# Reshaping a minibinder against a DinB-like domain

The surface our binder covers is mostly helical, a stretch of histidines, aromatic rings and leucines with a few charged side chains among them and loops at its edges. It belongs to a DinB-like domain-containing protein from Paenibacillaceae.

Here is the target: MTTTEQLVSAWDSCFDKESGWYPPLERGLQGVAAAQACWRTEGKAVNTIQELVHHITFYKASLLSALTGSEEAPSTDTSFQEKAGITTEGEWQETVATLKNIHTRIREKLVAMNDQELQHEVEGITIYQWVSDLVLHDIYHTGQIIFIRKLQGSWAA

And here is the starting binder, 63 residues long: DDDDDDDTVKGKMKRDMRQMLRELLDLIDIAEDQGNDELREELEVYYRFMRRLYRRKFGRDDQ

All the structures and binding effects we discuss are computed predictions, with no measurement behind them.

Two binder helices meet the target. The first runs from target Ile125 and Trp130, past Tyr140, to the loop around Lys44. The second returns across target Phe147 toward Asp133. Each trial makes one or more substitutions in the best binder so far, which we call the template, and is judged against it.

## 1. Glu42Phe

We begin with Glu42Phe, which ranks far lower than the template. On the binder's second helix, Glu42 rests against target Phe147 and forms a salt bridge with Lys150. A phenylalanine might seem a good neighbour for Phe147, but it cannot pair with the lysine's charge. That loss is a plausible cause, although the variant has no reliable placement on the target for us to inspect.

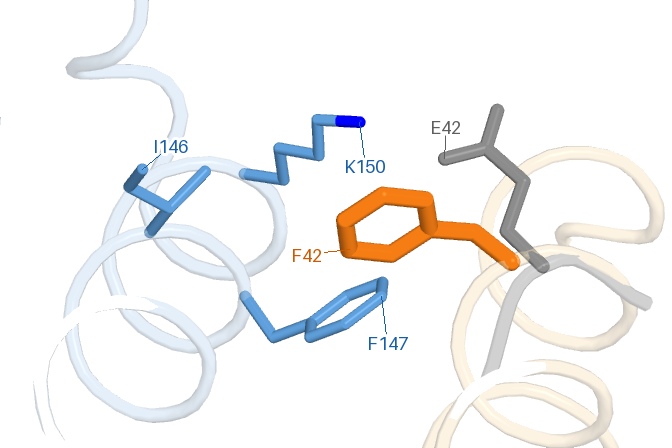
Glu42Phe is laid onto the template's pose, with the old side chain gray, the new one orange, and target Ile146, Phe147 and Lys150 blue. The close-ups each come from a single predicted structure, whose polar contacts are dashed; some don't hold up in repeat predictions, and the text doesn't count them.

## 2. Val9Thr, Glu42Thr and Leu43Pro

Together, Val9Thr, Glu42Thr and Leu43Pro rank far lower. Binder Thr9 keeps the valine's contacts with target Ile125 and Trp130 and adds hydrogen bonding to Glu123. Binder Thr42, however, loses both target Phe147 and Lys150. Binder Pro43 still touches Phe147, but proline lacks the backbone amide hydrogen that a helix uses. Either change in the second helix could be costly, and we cannot separate the three effects.

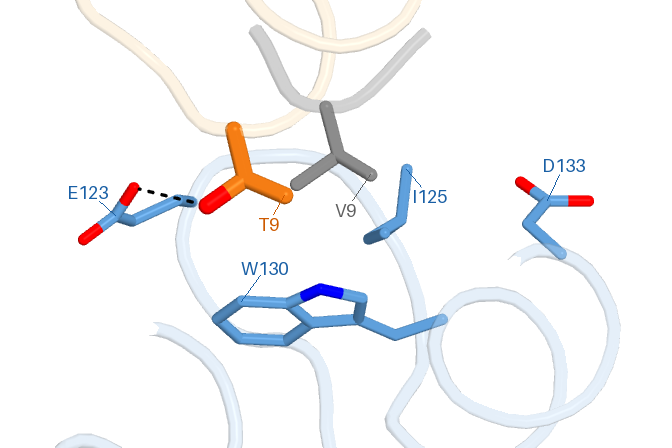
Val9Thr is shown beside target Glu123, Ile125, Trp130 and Asp133.

## 3. Lys12Ile, Met13Ala and Ala31Val

The variant carrying Lys12Ile, Met13Ala and Ala31Val also ranks far lower. In the template's first helix, Lys12 leans on target Tyr59, Met13 lies against target Asp133, His137 and Tyr140, and Ala31 only grazes target Leu151. Cutting methionine down to alanine probably leaves a gap, but the new binding arrangement is uncertain and the other substitutions may share the blame.

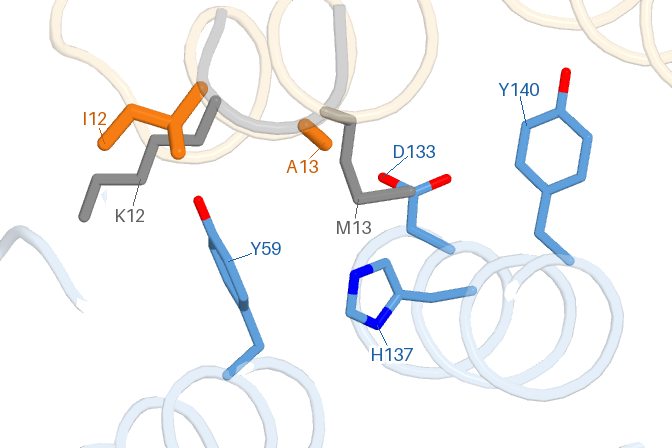
Met13Ala and Lys12Ile appear with target Tyr59, Asp133, His137 and Tyr140.

## 4. Tyr46Arg

Tyr46Arg leaves the ranking about where it is, so we keep the template. The binder's tyrosine donates a hydrogen bond to the backbone of target Tyr140 and lies against Phe147. Arginine keeps only the Phe147 contact, and elsewhere binder Asp26 loses its salt bridge to target Lys44. Neither lost interaction appears essential.

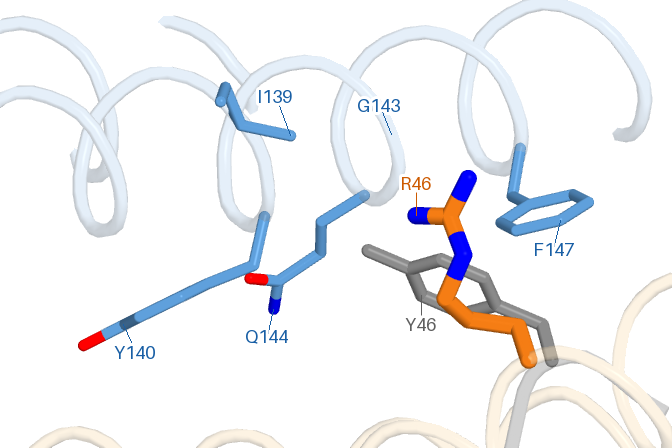
Tyr46Arg is shown near target Tyr140, Gly143, Gln144 and Phe147.

## 5. Asp16Glu

With Asp16Glu, the design ranks lower. Binder Asp16, in the first helix, hydrogen-bonds to target His55, His137, Tyr140 and His141. Glutamate retains only the bond to His55 and now touches Tyr59, while neighbouring contacts rearrange. The charge is the same and the side chain just one methylene longer, which suggests that this polar site is particular about where the carboxylate sits.

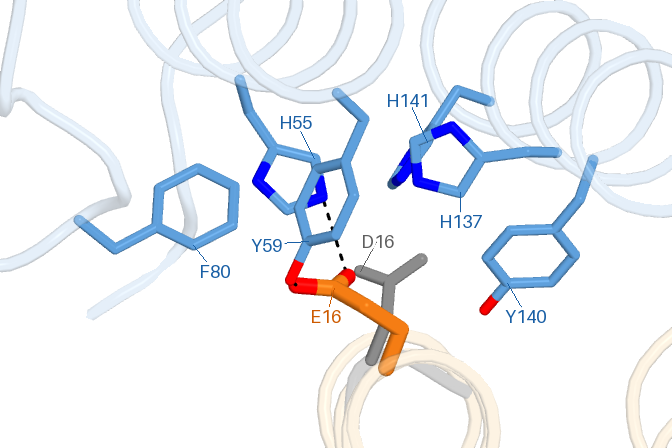
Asp16Glu sits among target His55, Tyr59, His137, Tyr140 and His141.

## 6. Glu23Gly

Next comes Glu23Gly, and it ranks lower. Further along the binder's first helix, Glu23 forms hydrogen bonds with target Asn47 and Gln144. Glycine makes no lasting contact, and binder Asp26 and Asp29 also lose their salt bridges to target Lys44. The binder seems to loosen its hold on this loop, and glycine's flexibility may weaken the helix too.

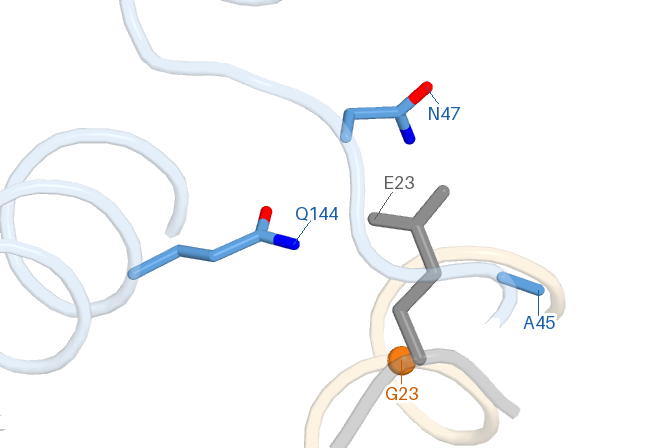
Glu23Gly is shown with target Ala45, Asn47 and Gln144.

## 7. Glu23Gln

At the same position, Glu23Gln ranks higher and gives us a new template. In place of the glutamate's bonds to target Asn47 and Gln144, glutamine hydrogen-bonds to the backbone of Ala45 and Asn47 and rests against Val46. An amide can donate hydrogen bonds as well as accept them, so it probably suits the loop's backbone better than a carboxylate does. The gain comes despite losing the salt bridge from binder Asp26 to target Lys44.

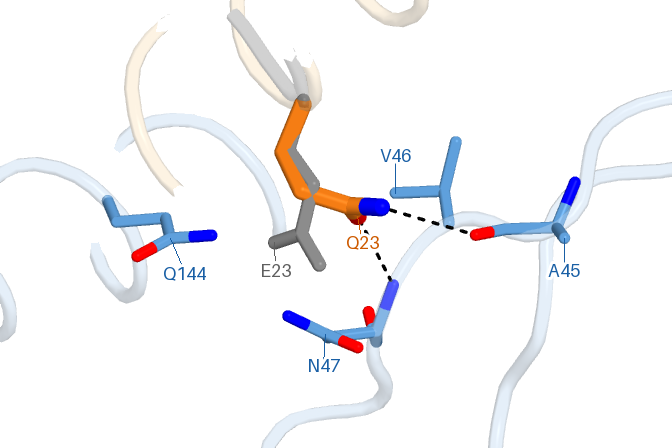
Glu23Gln appears alongside target Ala45, Val46, Asn47 and Gln144.

## 8. Leu43Phe

Leu43Phe ranks lower than our new template. The binder's leucine touches target Phe147, and phenylalanine extends that contact to Leu151. Around it, binder Leu24 gains contact with Phe147 while binder Leu39 loses it. Perhaps the rigid ring displaces its neighbours. Notice that touching more of the target need not improve predicted binding.

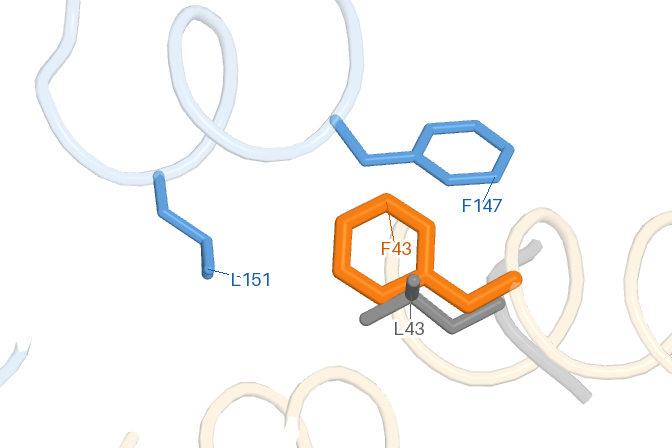
Leu43Phe is shown against target Phe147 and Leu151.

## 9. Met17Phe

Met17Phe moves the design higher in the ranking, and we carry it forward with Gln23. From the binder's first helix, methionine touches only target Tyr140, whereas phenylalanine spans Tyr140 and Leu136. Binder Lys57 now reaches Leu136 as well. A broad, flat ring is likely a better cover for this patch of aromatic and aliphatic surface.

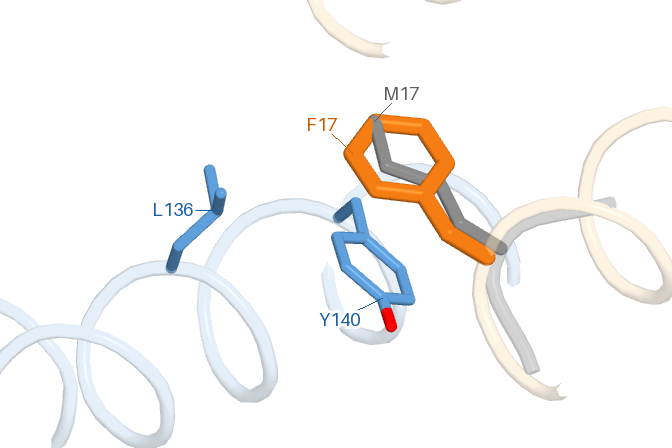
Met17Phe is drawn beside target Leu136 and Tyr140.

## 10. Leu43Trp

With Leu43Trp, the design ranks far lower. Like phenylalanine before it, tryptophan adds target Leu151 to the leucine's contact with Phe147. This time binder Leu27 comes away from target Ile148 and Leu151. Both rings at position 43 cost a neighbour some packing, and the larger brings the larger drop, so crowding is a reasonable inference.

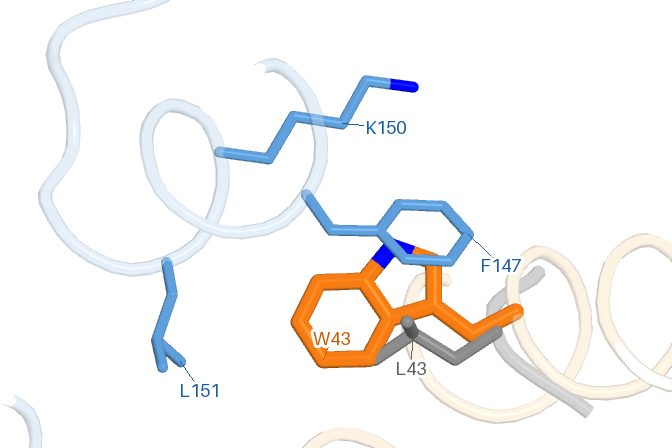
Leu43Trp appears with target Phe147, Lys150 and Leu151.

## 11. Leu27Lys, Gln34Val and Glu42Lys

Combining Leu27Lys, Gln34Val and Glu42Lys puts the design far lower. In the template, Leu27 sits among target Val46, Ile148 and Leu151, Gln34 just brushes Leu151, and Glu42 pairs with target Lys150. The variant yields no trustworthy complex, so we can only reason from chemistry. One new lysine would bring charge into a hydrophobic patch, and the other would face a like charge.

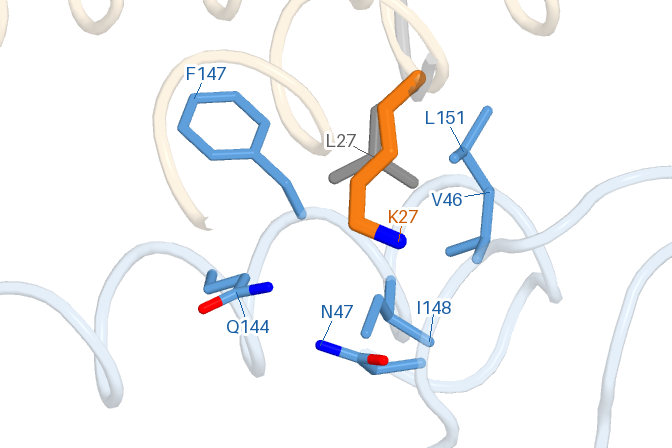
Leu27Lys is overlaid on the template's pose near target Val46, Phe147, Ile148 and Leu151.

## 12. Asp16Asn

Asp16Asn ranks lower. Asparagine is almost the same size as the binder's aspartate, yet the hydrogen bonds to target His55, His137, Tyr140 and His141 all disappear, leaving it resting against His55 and Tyr59. Glutamate keeps the charge and changes the length, while asparagine does the reverse. Taken together, they suggest the site needs both the charge and the short reach.

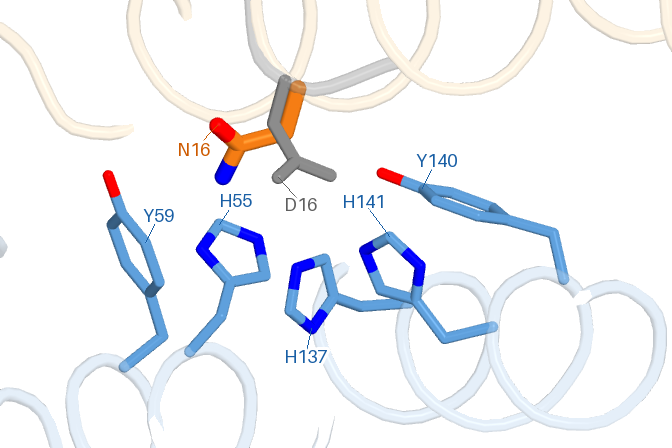
Asp16Asn is shown amid target His55, Tyr59, His137, Tyr140 and His141.

## 13. Asp26Phe, Leu39Lys and Glu42Phe

Asp26Phe, Leu39Lys and Glu42Phe, made at once, rank far lower, and the binder's position becomes uncertain. In the template, Asp26 scarcely meets target Ala45 and Val46, while Leu39 lies against target Phe147, Lys150 and Leu151. A lysine there could be repelled by Lys150 just as the salt bridge from binder Glu42 is removed. Still, Glu42Phe alone causes a large drop in trial 1, so we learn little about its companions.

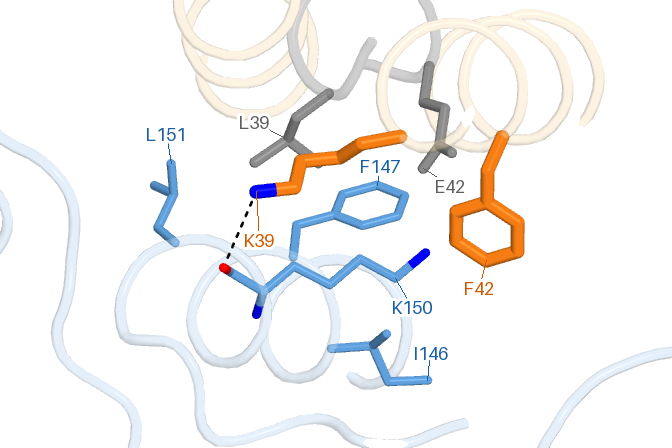
Leu39Lys and Glu42Phe are drawn with target Ile146, Phe147, Lys150 and Leu151.

## 14. Met13Phe, Leu43Ile and Tyr46Phe

The combination of Met13Phe, Leu43Ile and Tyr46Phe ranks higher, and all three enter the template. Binder Phe13 keeps the methionine's contacts with target Tyr59, Asp133, Leu134 and His137, and adds Trp130. Binder Ile43 stays on target Phe147 without adding bulk. Binder Phe46, lacking a hydroxyl, gives up the hydrogen bond to target Tyr140 and instead lies against that residue, still touching Phe147.

Nearby, binder Met20 gains target Gln144 and binder Leu24 gains Phe147, while binder Leu27 and Leu39 lose some packing. The added aromatic contact at position 13 is an attractive explanation, but this trial isolates none of the substitutions.

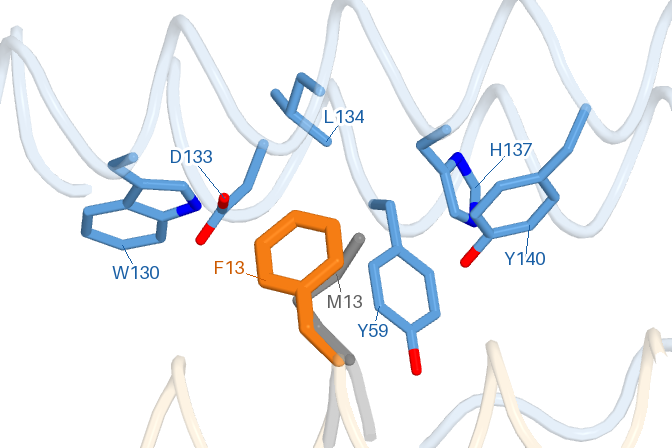
Met13Phe appears among target Tyr59, Trp130, Asp133, Leu134, His137 and Tyr140.

## 15. Asp26Glu

Asp26Glu ranks about level with the template and is not adopted. The binder's aspartate touches target Lys44, whereas the longer glutamate meets Val46. Binder Leu27 regains target Ile148 and Leu151, and binder Gln34 bonds to the backbone of Leu151. Against that, binder Asp29 loses its salt bridge to Lys44 and binder Met50 leaves target Tyr140. The gains and losses may simply cancel.

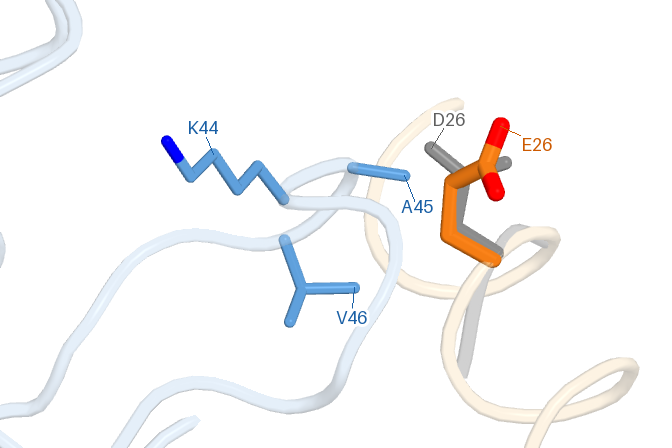
Asp26Glu is shown beside target Lys44, Ala45 and Val46.

## 16. Val9Ile, Met20Ala and Tyr47Phe

The ranking hardly moves with Val9Ile, Met20Ala and Tyr47Phe, so the template stands. Binder Ile9 keeps the valine's contacts, adds target Val122, and bonds through its own backbone to target Glu123. Binder Ala20 retains target Tyr140 but loses His141 and Gln144. Binder position 47 has no steady partner on the target with either ring. A gain might be masking a loss, or all three changes might be nearly neutral.

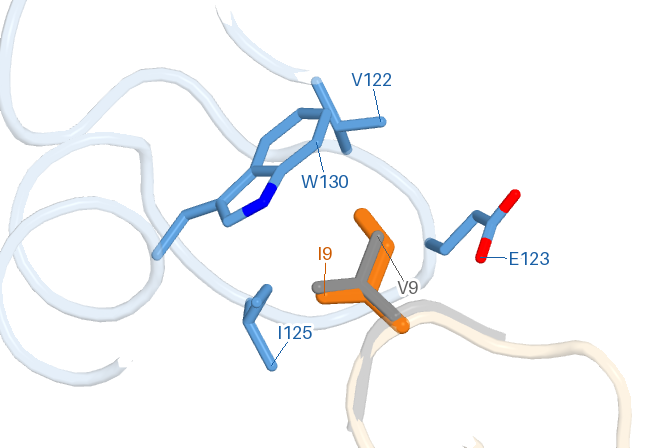
Val9Ile is drawn with target Val122, Glu123, Ile125 and Trp130.

## 17. Val9Ile

On its own, Val9Ile ranks about the same as the template, and valine stays. Both side chains touch target Glu123, Ile125 and Trp130, so the extra carbon seems to add little. Binder Phe13 shifts from target Tyr59, Trp130 and Leu134 toward Leu136 and Tyr140, without evident cost. This also hints that trimming binder Met20 in the previous trial is tolerated.

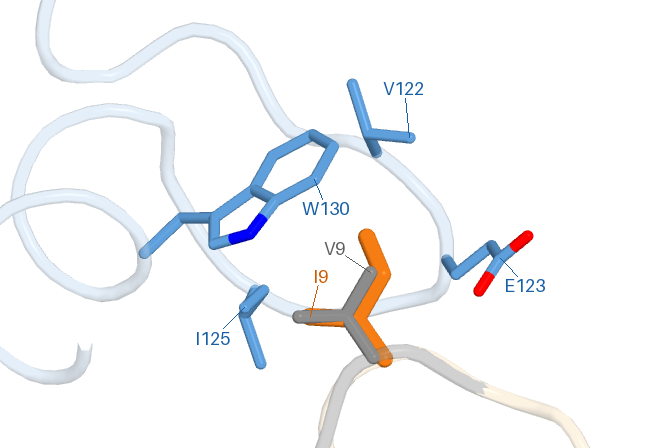
Val9Ile is shown next to target Val122, Glu123, Ile125 and Trp130.

## What this target wants

The best design overall comes from trial 14. It carries Met13Phe, Met17Phe, Glu23Gln, Leu43Ile and Tyr46Phe, ranks far higher than the start, and has a confidently predicted interface.

Its sequence is: DDDDDDDTVKGKFKRDFRQMLRQLLDLIDIAEDQGNDELREEIEVFYRFMRRLYRRKFGRDDQ

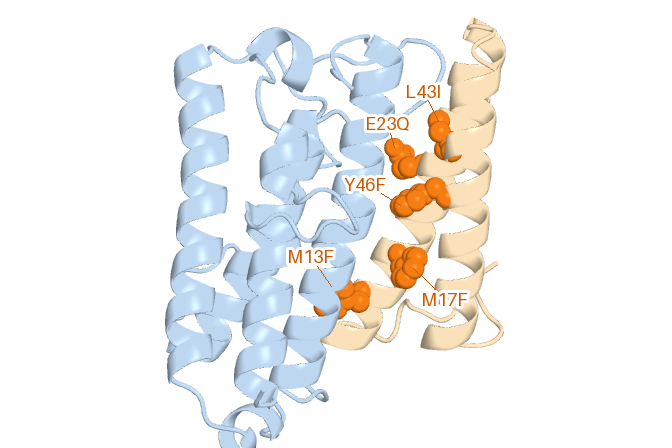
The whole complex shows the target in pale blue, the binder in pale orange, and side chains that differ from the start as orange spheres.

Among polar contacts, the predictions favor aspartate at binder position 16 for the target's histidines and Tyr140, glutamine at 23 for the backbone of the target's loop, and glutamate at 42 opposite target Lys150.

Around these, they favor hydrophobic cover. Phenylalanine at binder position 17, over target Leu136 and Tyr140, helps by itself, while the rings at 13 and 46 are supported only as part of a combination. Near target Val46, Phe147 and Leu151, the best design keeps aliphatic side chains at binder positions 27, 30, 39 and 43. Binder positions 9 and 26 accept conservative substitutions, and 46 can do without its hydroxyl.

The predictions argue against lengthening or neutralizing the binder's Asp16, removing the side chain at 23, giving up Glu42, or placing an aromatic ring at 43. Proline at 43, alanine at 13 and lysine at 27 or 39 also look risky, though we see them only alongside other substitutions.